Student: The target is a STAS-like domain-containing protein from Paenibacillus, and the binder is a nanobody of 126 residues.
Target sequence: MEIKIQNIVGDNCITREDGQKVYELIFPLLQRKDVVTLDFNNIGVFTSPFLNSAIGPLFKDFSREELREQLLFVNINSVGKSLMKIVIENSSRYYSDEKFRKVHDDILSENEDDGEEN
Starting nanobody sequence: QVQLQESGGGLVQAGGSLRLSCAASGNIDSIIAMGWYRQAPGKERELVASINSGGNTDYADSVKGRFTISRDNAKNTVYLQMNSLKPEDTAVYYCAAWAFGPVPGSPDVWELGKYWGQGTQVTVSS

Predicted starting complex, target first:
Amino acid sequence: MEIKIQNIVGDNCITREDGQKVYELIFPLLQRKDVVTLDFNNIGVFTSPFLNSAIGPLFKDFSREELREQLLFVNINSVGKSLMKIVIENSSRYYSDEKFRKVHDDILSENEDDGEEN
Amino acid sequence: QVQLQESGGGLVQAGGSLRLSCAASGNIDSIIAMGWYRQAPGKERELVASINSGGNTDYADSVKGRFTISRDNAKNTVYLQMNSLKPEDTAVYYCAAWAFGPVPGSPDVWELGKYWGQGTQVTVSS
């Protein structure tokens, strides 16, 4: 499935709120094991707030190869690539595996007790 | 894709030291950061230490001053030196890597990756 980012956020990837829209669109697709290609054609500007909210939380939600073969990036410019690397460095420090455990437990148990970690 | 192999775990008395190693192989040019997590039975997996490609490090408060993460770029290996070990440090220690880079054969297509080793047991007796 190909998603044109311009159709969601316009010409620039700037705000945390727009990043959240992208995250909310792709999360259920990745959870279903769909292959998702994000197309950044016609995107002129990238920011850390956008990428942190769109992509960063996925490292908590998907801890293994699910992202490698399921989430692909095309037409991302050099600034976007560099900012993504910074987001990943932050994810190695900020997004611990606490969310991975919670998501995994929710899939297995379907229980509403969800106040343990965070 | 990246493979991670841990070594160096074992049984040690409180106050002792261990050095864990994690060798990375495969698409190592895509690795942005590596780190160590640990998980005790019945507990959540927690970050212990991380090191990025620029050599910047971060530590959990519970290990700061006792544990040191380092990297040998020539061997593509990350180390965790664990000193002044406590029974509370008893856990399975996992190496992790975060990656972003081109798909082999398709340089215009980029992918994310998060990889884990198999884990190595560290047991600290009182």
What is this target, and where does the nanobody sit on it?

Tutor: It is named for its resemblance to STAS domains, a fold best known from sulfate transporters and bacterial anti-sigma factor antagonists, and the sequence may be one domain of a longer protein. Everything we discuss, structures and outcomes alike, is computed; nobody has measured binding. Residues are numbered straight along each chain, not by an antibody scheme.

The site combines helix residues (F59, R64, L67, R68, K81, M84, K85, I88, E89, S92, R93) with a strand, L71 to V74. It is a greasy patch ringed by charge, mostly positive. In the starting design, CDR3 does most of the work. The binder's F100 sits against F73, K81, M84 and I88; its L112 against F59, F73 and I88; its W98 against F59 and S92. Its W110 lies on K81 and K85 and pairs backbone to backbone with F73. In CDR1, I32 covers K85, I88 and E89, and in CDR2, N52 hydrogen-bonds to E89. This design is the first parent.

Student: Start in CDR3. Tell me what D108F with L112I does to affinity for the target.

Tutor: It is predicted to lower it, by a lot, so the parent stays. L112 fills a greasy spot between F59, F73 and I88, while D108 only grazes F73, V74 and N75. With both edits, the model finds no placement it trusts, so there are no new contacts to read. Isoleucine is as greasy as leucine but shaped differently, which may matter in a packed spot; the pair can't tell us which edit does the damage.

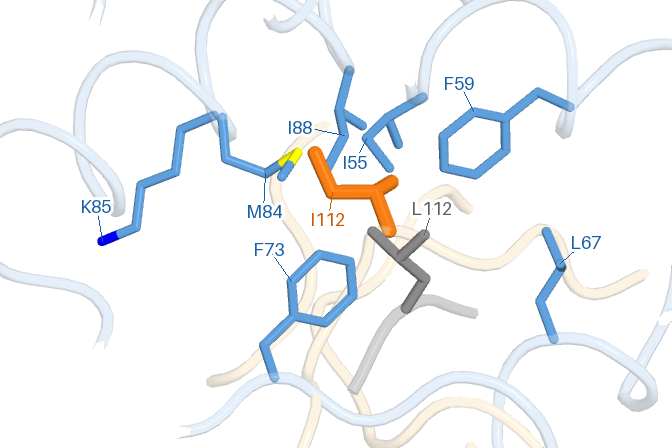
Close-up of L112I laid onto the earlier design's pose, near target residues F59, F73 and I88, with the old side chain gray, the new one orange and the target's residues blue. Throughout, dashed lines are the polar contacts of just the one model drawn; a bond that most other predictions lack is treated as absent in the text.

Student: If we swap in the D108W and K114H variant, does the binder hold onto the target any differently?

Tutor: Yes, the prediction is that it loses hold badly, and the parent is kept. K114, late in CDR3, rests on the target's S63, and D108 has only its slight contacts near F73. Neither position can be placed reliably afterwards. One inference is that a bulky aromatic at 108 crowds the loop, which would also fit D108F.

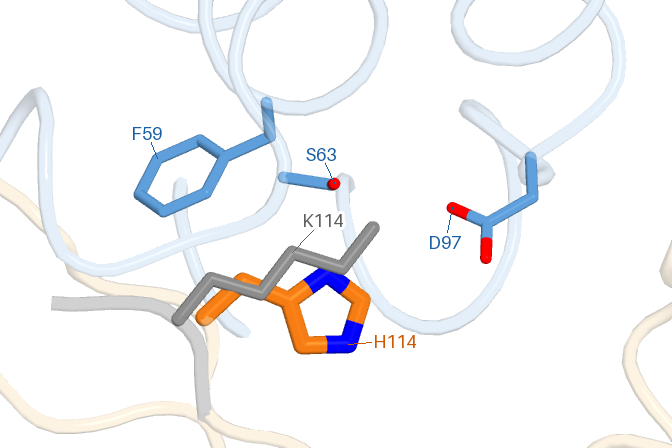
Close-up of K114H laid onto the earlier design's pose, near target residues F59, S63 and D97.

Student: Should F100E with L112F go into the affinity-maturation round?

Tutor: No; the pair is predicted to undermine binding severely, and the parent is unchanged. Both are CDR3 residues buried in the greasy patch: F100 on F73, M84 and I88, and L112 beside it. The variant has no dependable pose. Glutamate probably pays a price for carrying charge into oily surroundings, though L112F may contribute.

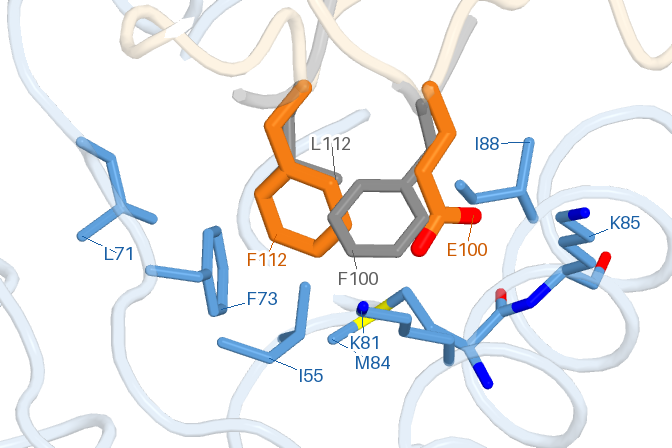
Close-up of F100E and L112F laid onto the earlier design's pose, near target residues F73, M84 and I88.

Student: Does W110N with K114Q reduce how well the binder holds onto the target?

Tutor: Yes, the hold is predicted to drop a long way, so we keep the parent. W110 covers K81 and K85 with its broad ring, and K114 touches S63. Asparagine is small and polar, so the likely loss is that aromatic cover. The variant's own contacts can't be read with any confidence.

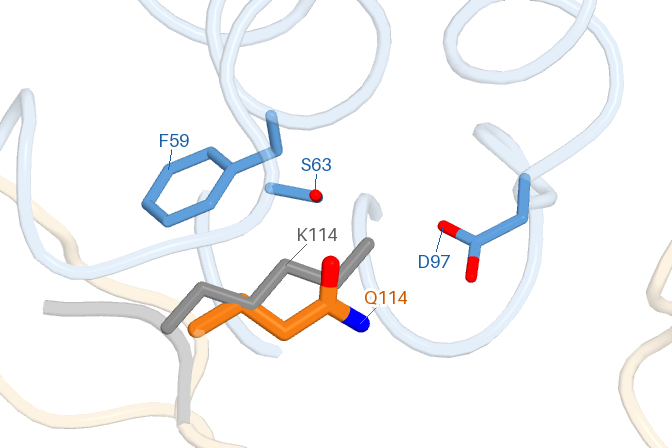
Close-up of K114Q laid onto the earlier design's pose, near target residues F59, S63 and D97.

Student: Is W98N with F100M likely to be harmful to binding?

Tutor: Yes, very harmful according to the prediction, and the parent remains. W98 leans on F59 and S92, while F100 fills the patch around F73, M84 and I88. Two aromatic side chains vanish at once, and the model can't settle the complex. Lost aromatic surface is a fair guess, but the two edits can't be separated.

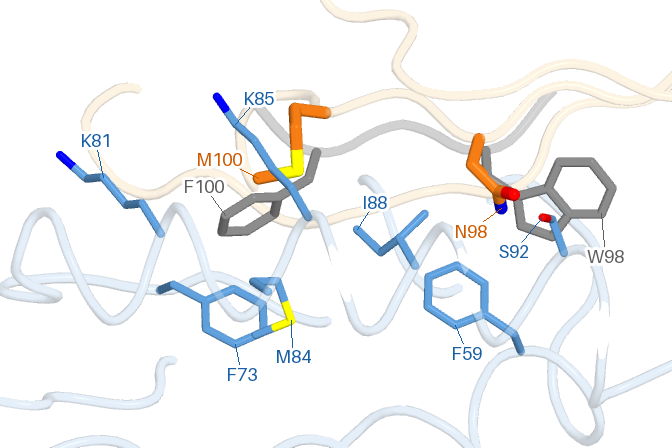
Close-up of W98N and F100M laid onto the earlier design's pose, near target residues F59, F73, I88 and S92.

Student: Tell me what S50F with F100M does to affinity for the target.

Tutor: It lowers it greatly, by prediction, and the parent holds its place. S50, in CDR2, only brushes S92 and R93, and F100 is the same core contact as before. Again no trustworthy pose emerges. Methionine is greasy but has no ring, so it may fill the patch less well; S50F could equally be at fault through its bulk.

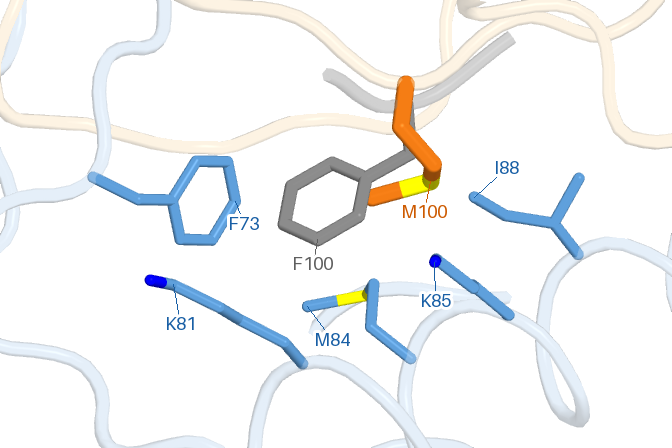
Close-up of F100M laid onto the earlier design's pose, near target residues F73, K81, M84 and I88.

Student: If we swap in the A33P and W98Y variant, does the binder hold onto the target any differently?

Tutor: Yes, it is expected to lose much of its hold, so the parent carries on. A33 is a CDR1 residue lightly touching S92, and W98 packs against S92 and F59. The new arrangement is too uncertain to interpret. Tyrosine keeps an aromatic ring, so I would suspect proline, which stiffens the backbone, at least as much.

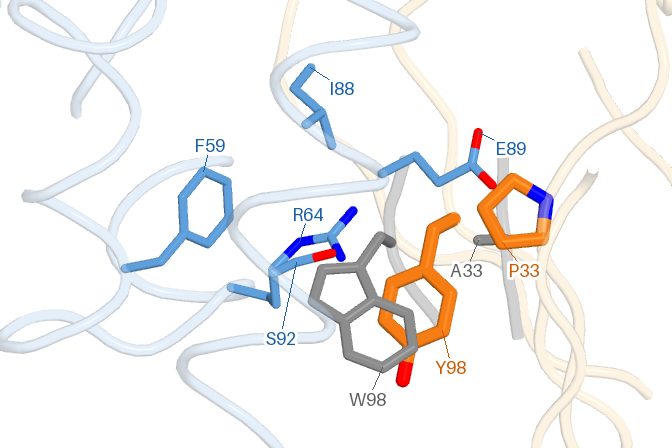
Close-up of A33P and W98Y near target residues F59, R64, I88 and S92.

Student: Should G113I with Y115Q go into the affinity-maturation round?

Tutor: No; it is predicted to weaken binding heavily, and the parent stands. Both residues sit at the end of CDR3 by R68: Y115 lies against it and G113 just reaches it. The model offers no firm pose for the variant. Glycine has no side chain, so isoleucine's bulk may be unwelcome, but losing the Y115 ring could matter too.

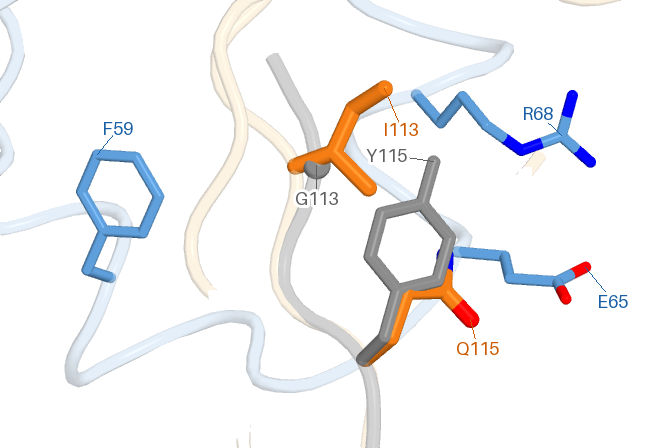
Close-up of G113I and Y115Q laid onto the earlier design's pose, near target residues F59, E65 and R68.

Student: Does S53T with L112R reduce how well the binder holds onto the target?

Tutor: Yes, the predicted reduction is large, and the parent is retained. S53, in CDR2, barely meets E89, whereas L112 is wedged among F59, F73 and I88. No pose is reliable enough to show where the arginine goes. The likelier problem is a long, charged side chain in that greasy spot.

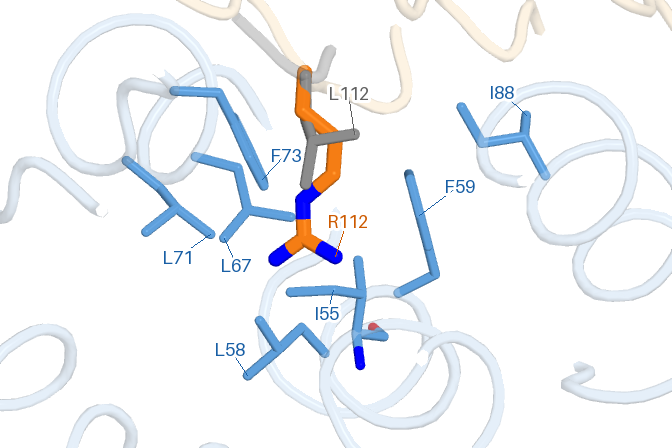
Close-up of L112R laid onto the earlier design's pose, near target residues F59, L67, F73 and I88.

Student: Is N52T with E111R likely to be harmful to binding?

Tutor: No, it is likely beneficial: the variant is predicted to bind better and becomes the new parent. N52 gives up its hydrogen bond to E89, and T52 only skims R93. E111, in CDR3, lightly touched R68, L71 and L72; R111 packs on R68 and L72, despite having the same charge as R68. The pose also shifts. D29 gains a backbone hydrogen bond to K85, N56 packs on R93 and W98 reaches R64, while W98 leaves S92, F100 leaves K81 and L112 leaves F73. Arginine's longer reach may help, but the contacts don't settle which edit matters.

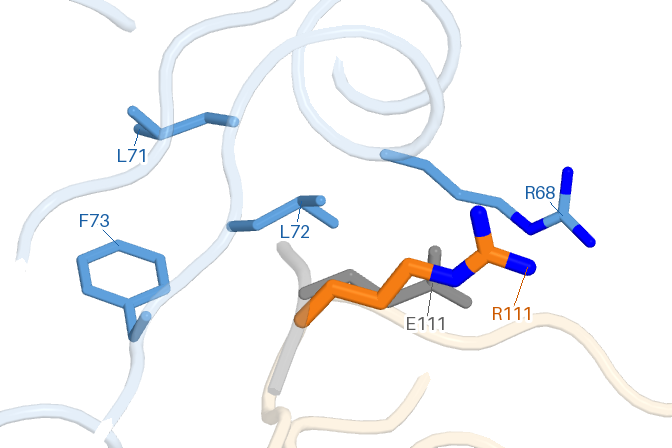
Close-up of E111R near target residues R68, L71, L72 and F73.

Student: From that new parent, tell me what T52N with W110F does to affinity for the target.

Tutor: It is predicted to leave it about the same, so the parent doesn't change. N52 touches R93 as lightly as T52 did. F110 keeps both the backbone pairing with F73 and the packing on K81, and S53 picks up a hydrogen bond to E89. Phenylalanine probably serves here because it is still a large aromatic.

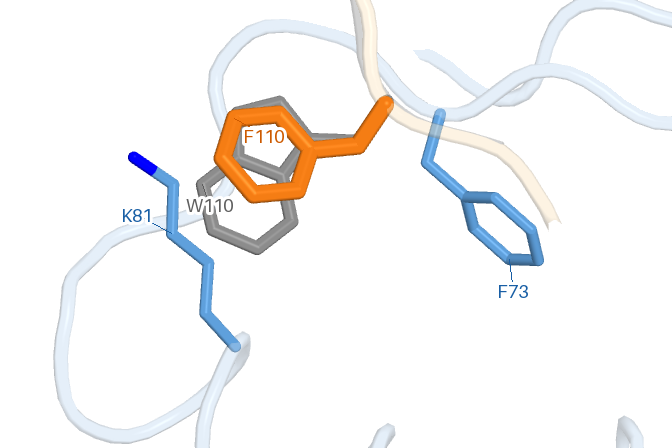
Close-up of W110F near target residues F73 and K81.

Student: If we swap in the N56D and F100Y variant, does the binder hold onto the target any differently?

Tutor: Yes, it is predicted to lose hold by a wide margin, and the parent stays put. N56, in CDR2, packs on R93; F100 now covers F73, M84, K85 and I88. The variant's pose is unreliable. An acid near R93 looks reasonable on charge alone, so tyrosine's polar hydroxyl in the greasy patch is the more plausible trouble.

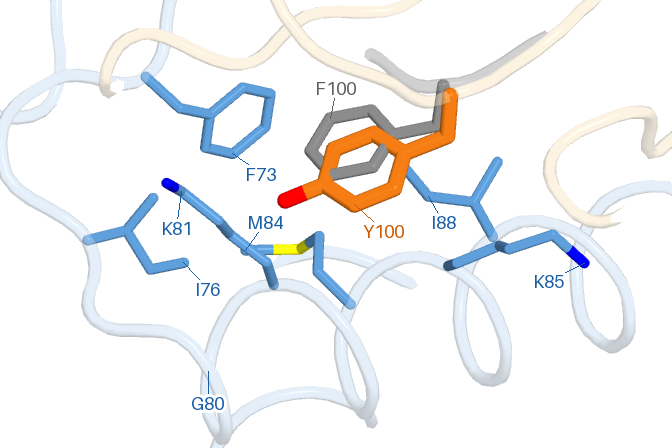
Close-up of F100Y laid onto the earlier design's pose, near target residues F73, M84, K85 and I88.

Student: Should R111L with G113F go into the affinity-maturation round?

Tutor: No; the forecast is a severe loss of binding, and the parent is kept. R111 packs on R68 and L72, and G113 grazes R68. Leucine would remove the like charge beside R68, so the old contacts alone don't explain the result, and there are no dependable new ones. Bulk at 113 is a possible cause, as with G113I.

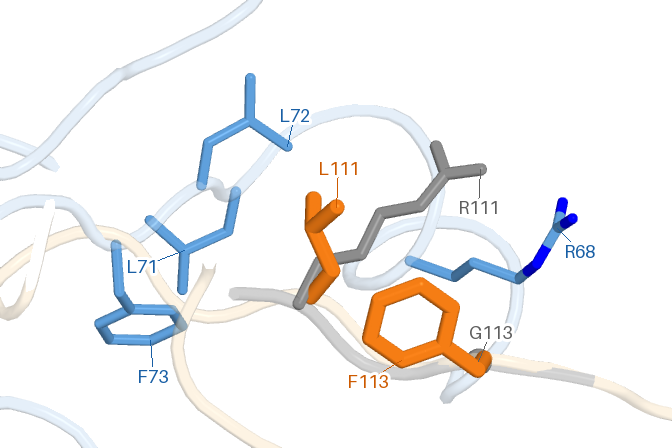
Close-up of R111L and G113F laid onto the earlier design's pose, near target residues R68, L71, L72 and F73.

Student: Does F100L with R111K reduce how well the binder holds onto the target?

Tutor: Yes, sharply, according to the prediction, so the parent remains. F100 sits in the greasy patch and R111 on R68 and L72. Lysine keeps arginine's positive charge, so charge can't account for the drop. Leucine's smaller, ringless side chain may fill the patch poorly, but the model gives no firm pose to check.

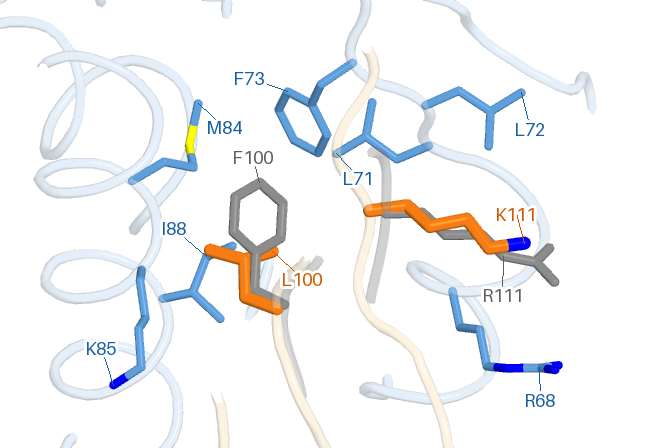
Close-up of F100L and R111K laid onto the earlier design's pose, near target residues R68, L72, F73 and I88.

Student: Is S53T with F100L likely to be harmful to binding?

Tutor: Yes, likely harmful, though the predicted loss is plain rather than drastic; the parent stays. This time the pose can be read. T53 gains a hydrogen bond to E89, but L100 keeps F73, M84 and K85 while losing I88, and L112 comes away from R68. The smaller leucine probably covers less of the patch, and the new hydrogen bond doesn't make up for it.

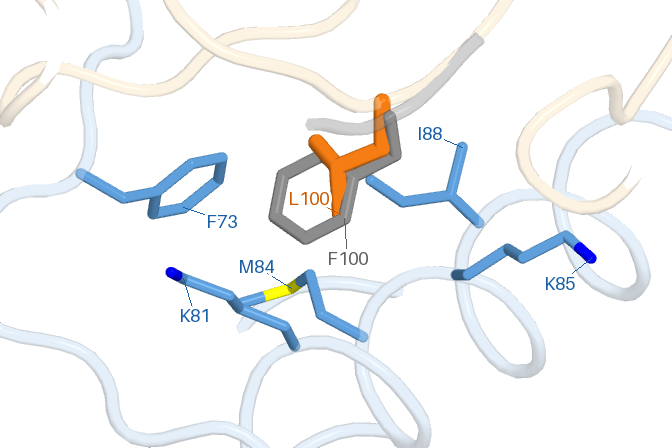
Close-up of F100L near target residues F73, M84, K85 and I88.

Student: Tell me what W110Y with K114D does to affinity for the target.

Tutor: It is predicted to raise it, and this variant replaces the parent. Y110 keeps the backbone pairing with F73 and the packing on K81, and adds a hydrogen bond to K81. K114 barely met R68; D114 forms a salt bridge with it. W98 also gains F59, I88 and S92, and R111 no longer crowds R68 with like charge. Opposite charge at 114 is a likely help, though the two edits aren't tested apart.

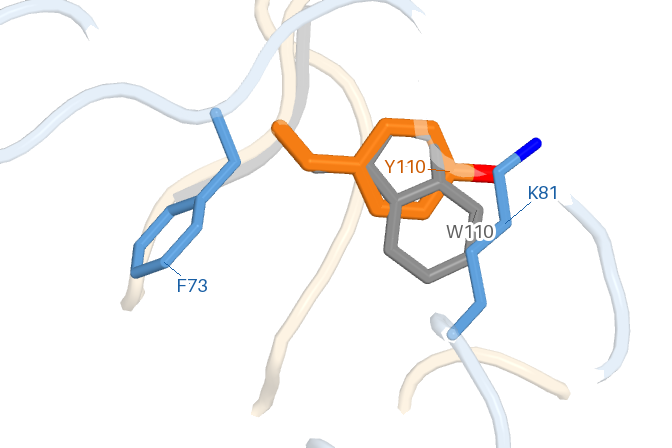
Close-up of W110Y near target residues F73 and K81.

Student: So which design finishes best, and what does it carry?

Tutor: That last variant does. It carries N52T, W110Y, E111R and K114D, and is predicted to bind far better than the start, with moderate confidence in its interface.
Final nanobody sequence: QVQLQESGGGLVQAGGSLRLSCAASGNIDSIIAMGWYRQAPGKERELVASITSGGNTDYADSVKGRFTISRDNAKNTVYLQMNSLKPEDTAVYYCAAWAFGPVPGSPDVYRLGDYWGQGTQVTVSS

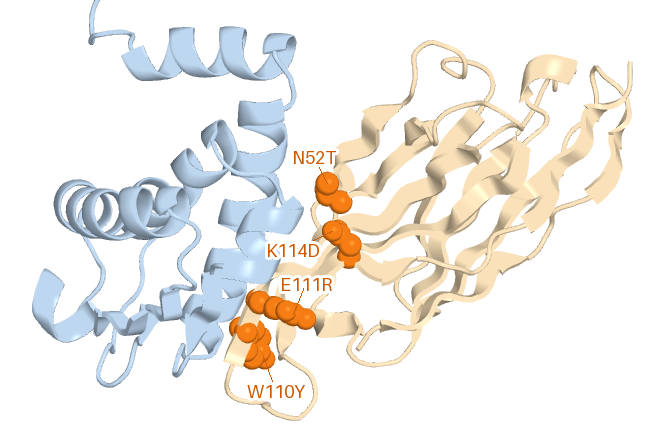
The whole final complex, with the target pale blue, the binder pale orange and the side chains that differ from the start shown as orange spheres.

Student: What does this target want from a binder?

Tutor: The predictions favor a greasy, aromatic CDR3 core with charge matched at its rim. At 100, phenylalanine on F73, M84, K85 and I88 looks best: variants with glutamate, methionine, tyrosine or leucine all fare worse. Leucine at 112 and tryptophan at 98 also look worth keeping, since every variant that changes them loses.

Position 110 favors a large aromatic over K81. Phenylalanine roughly matches tryptophan, tyrosine appears in a gain and asparagine in a heavy loss. Position 114 seems to suit an acid facing R68, and 111 an arginine lying along R68 and L72. In CDR2, T52 ends up hydrogen-bonded to E89, but asparagine may do as well.

What to avoid is charge in the greasy patch and, more tentatively, bulk at 108 or 113 and proline at 33. Every variant pairs two edits, so these are leanings to test one change at a time.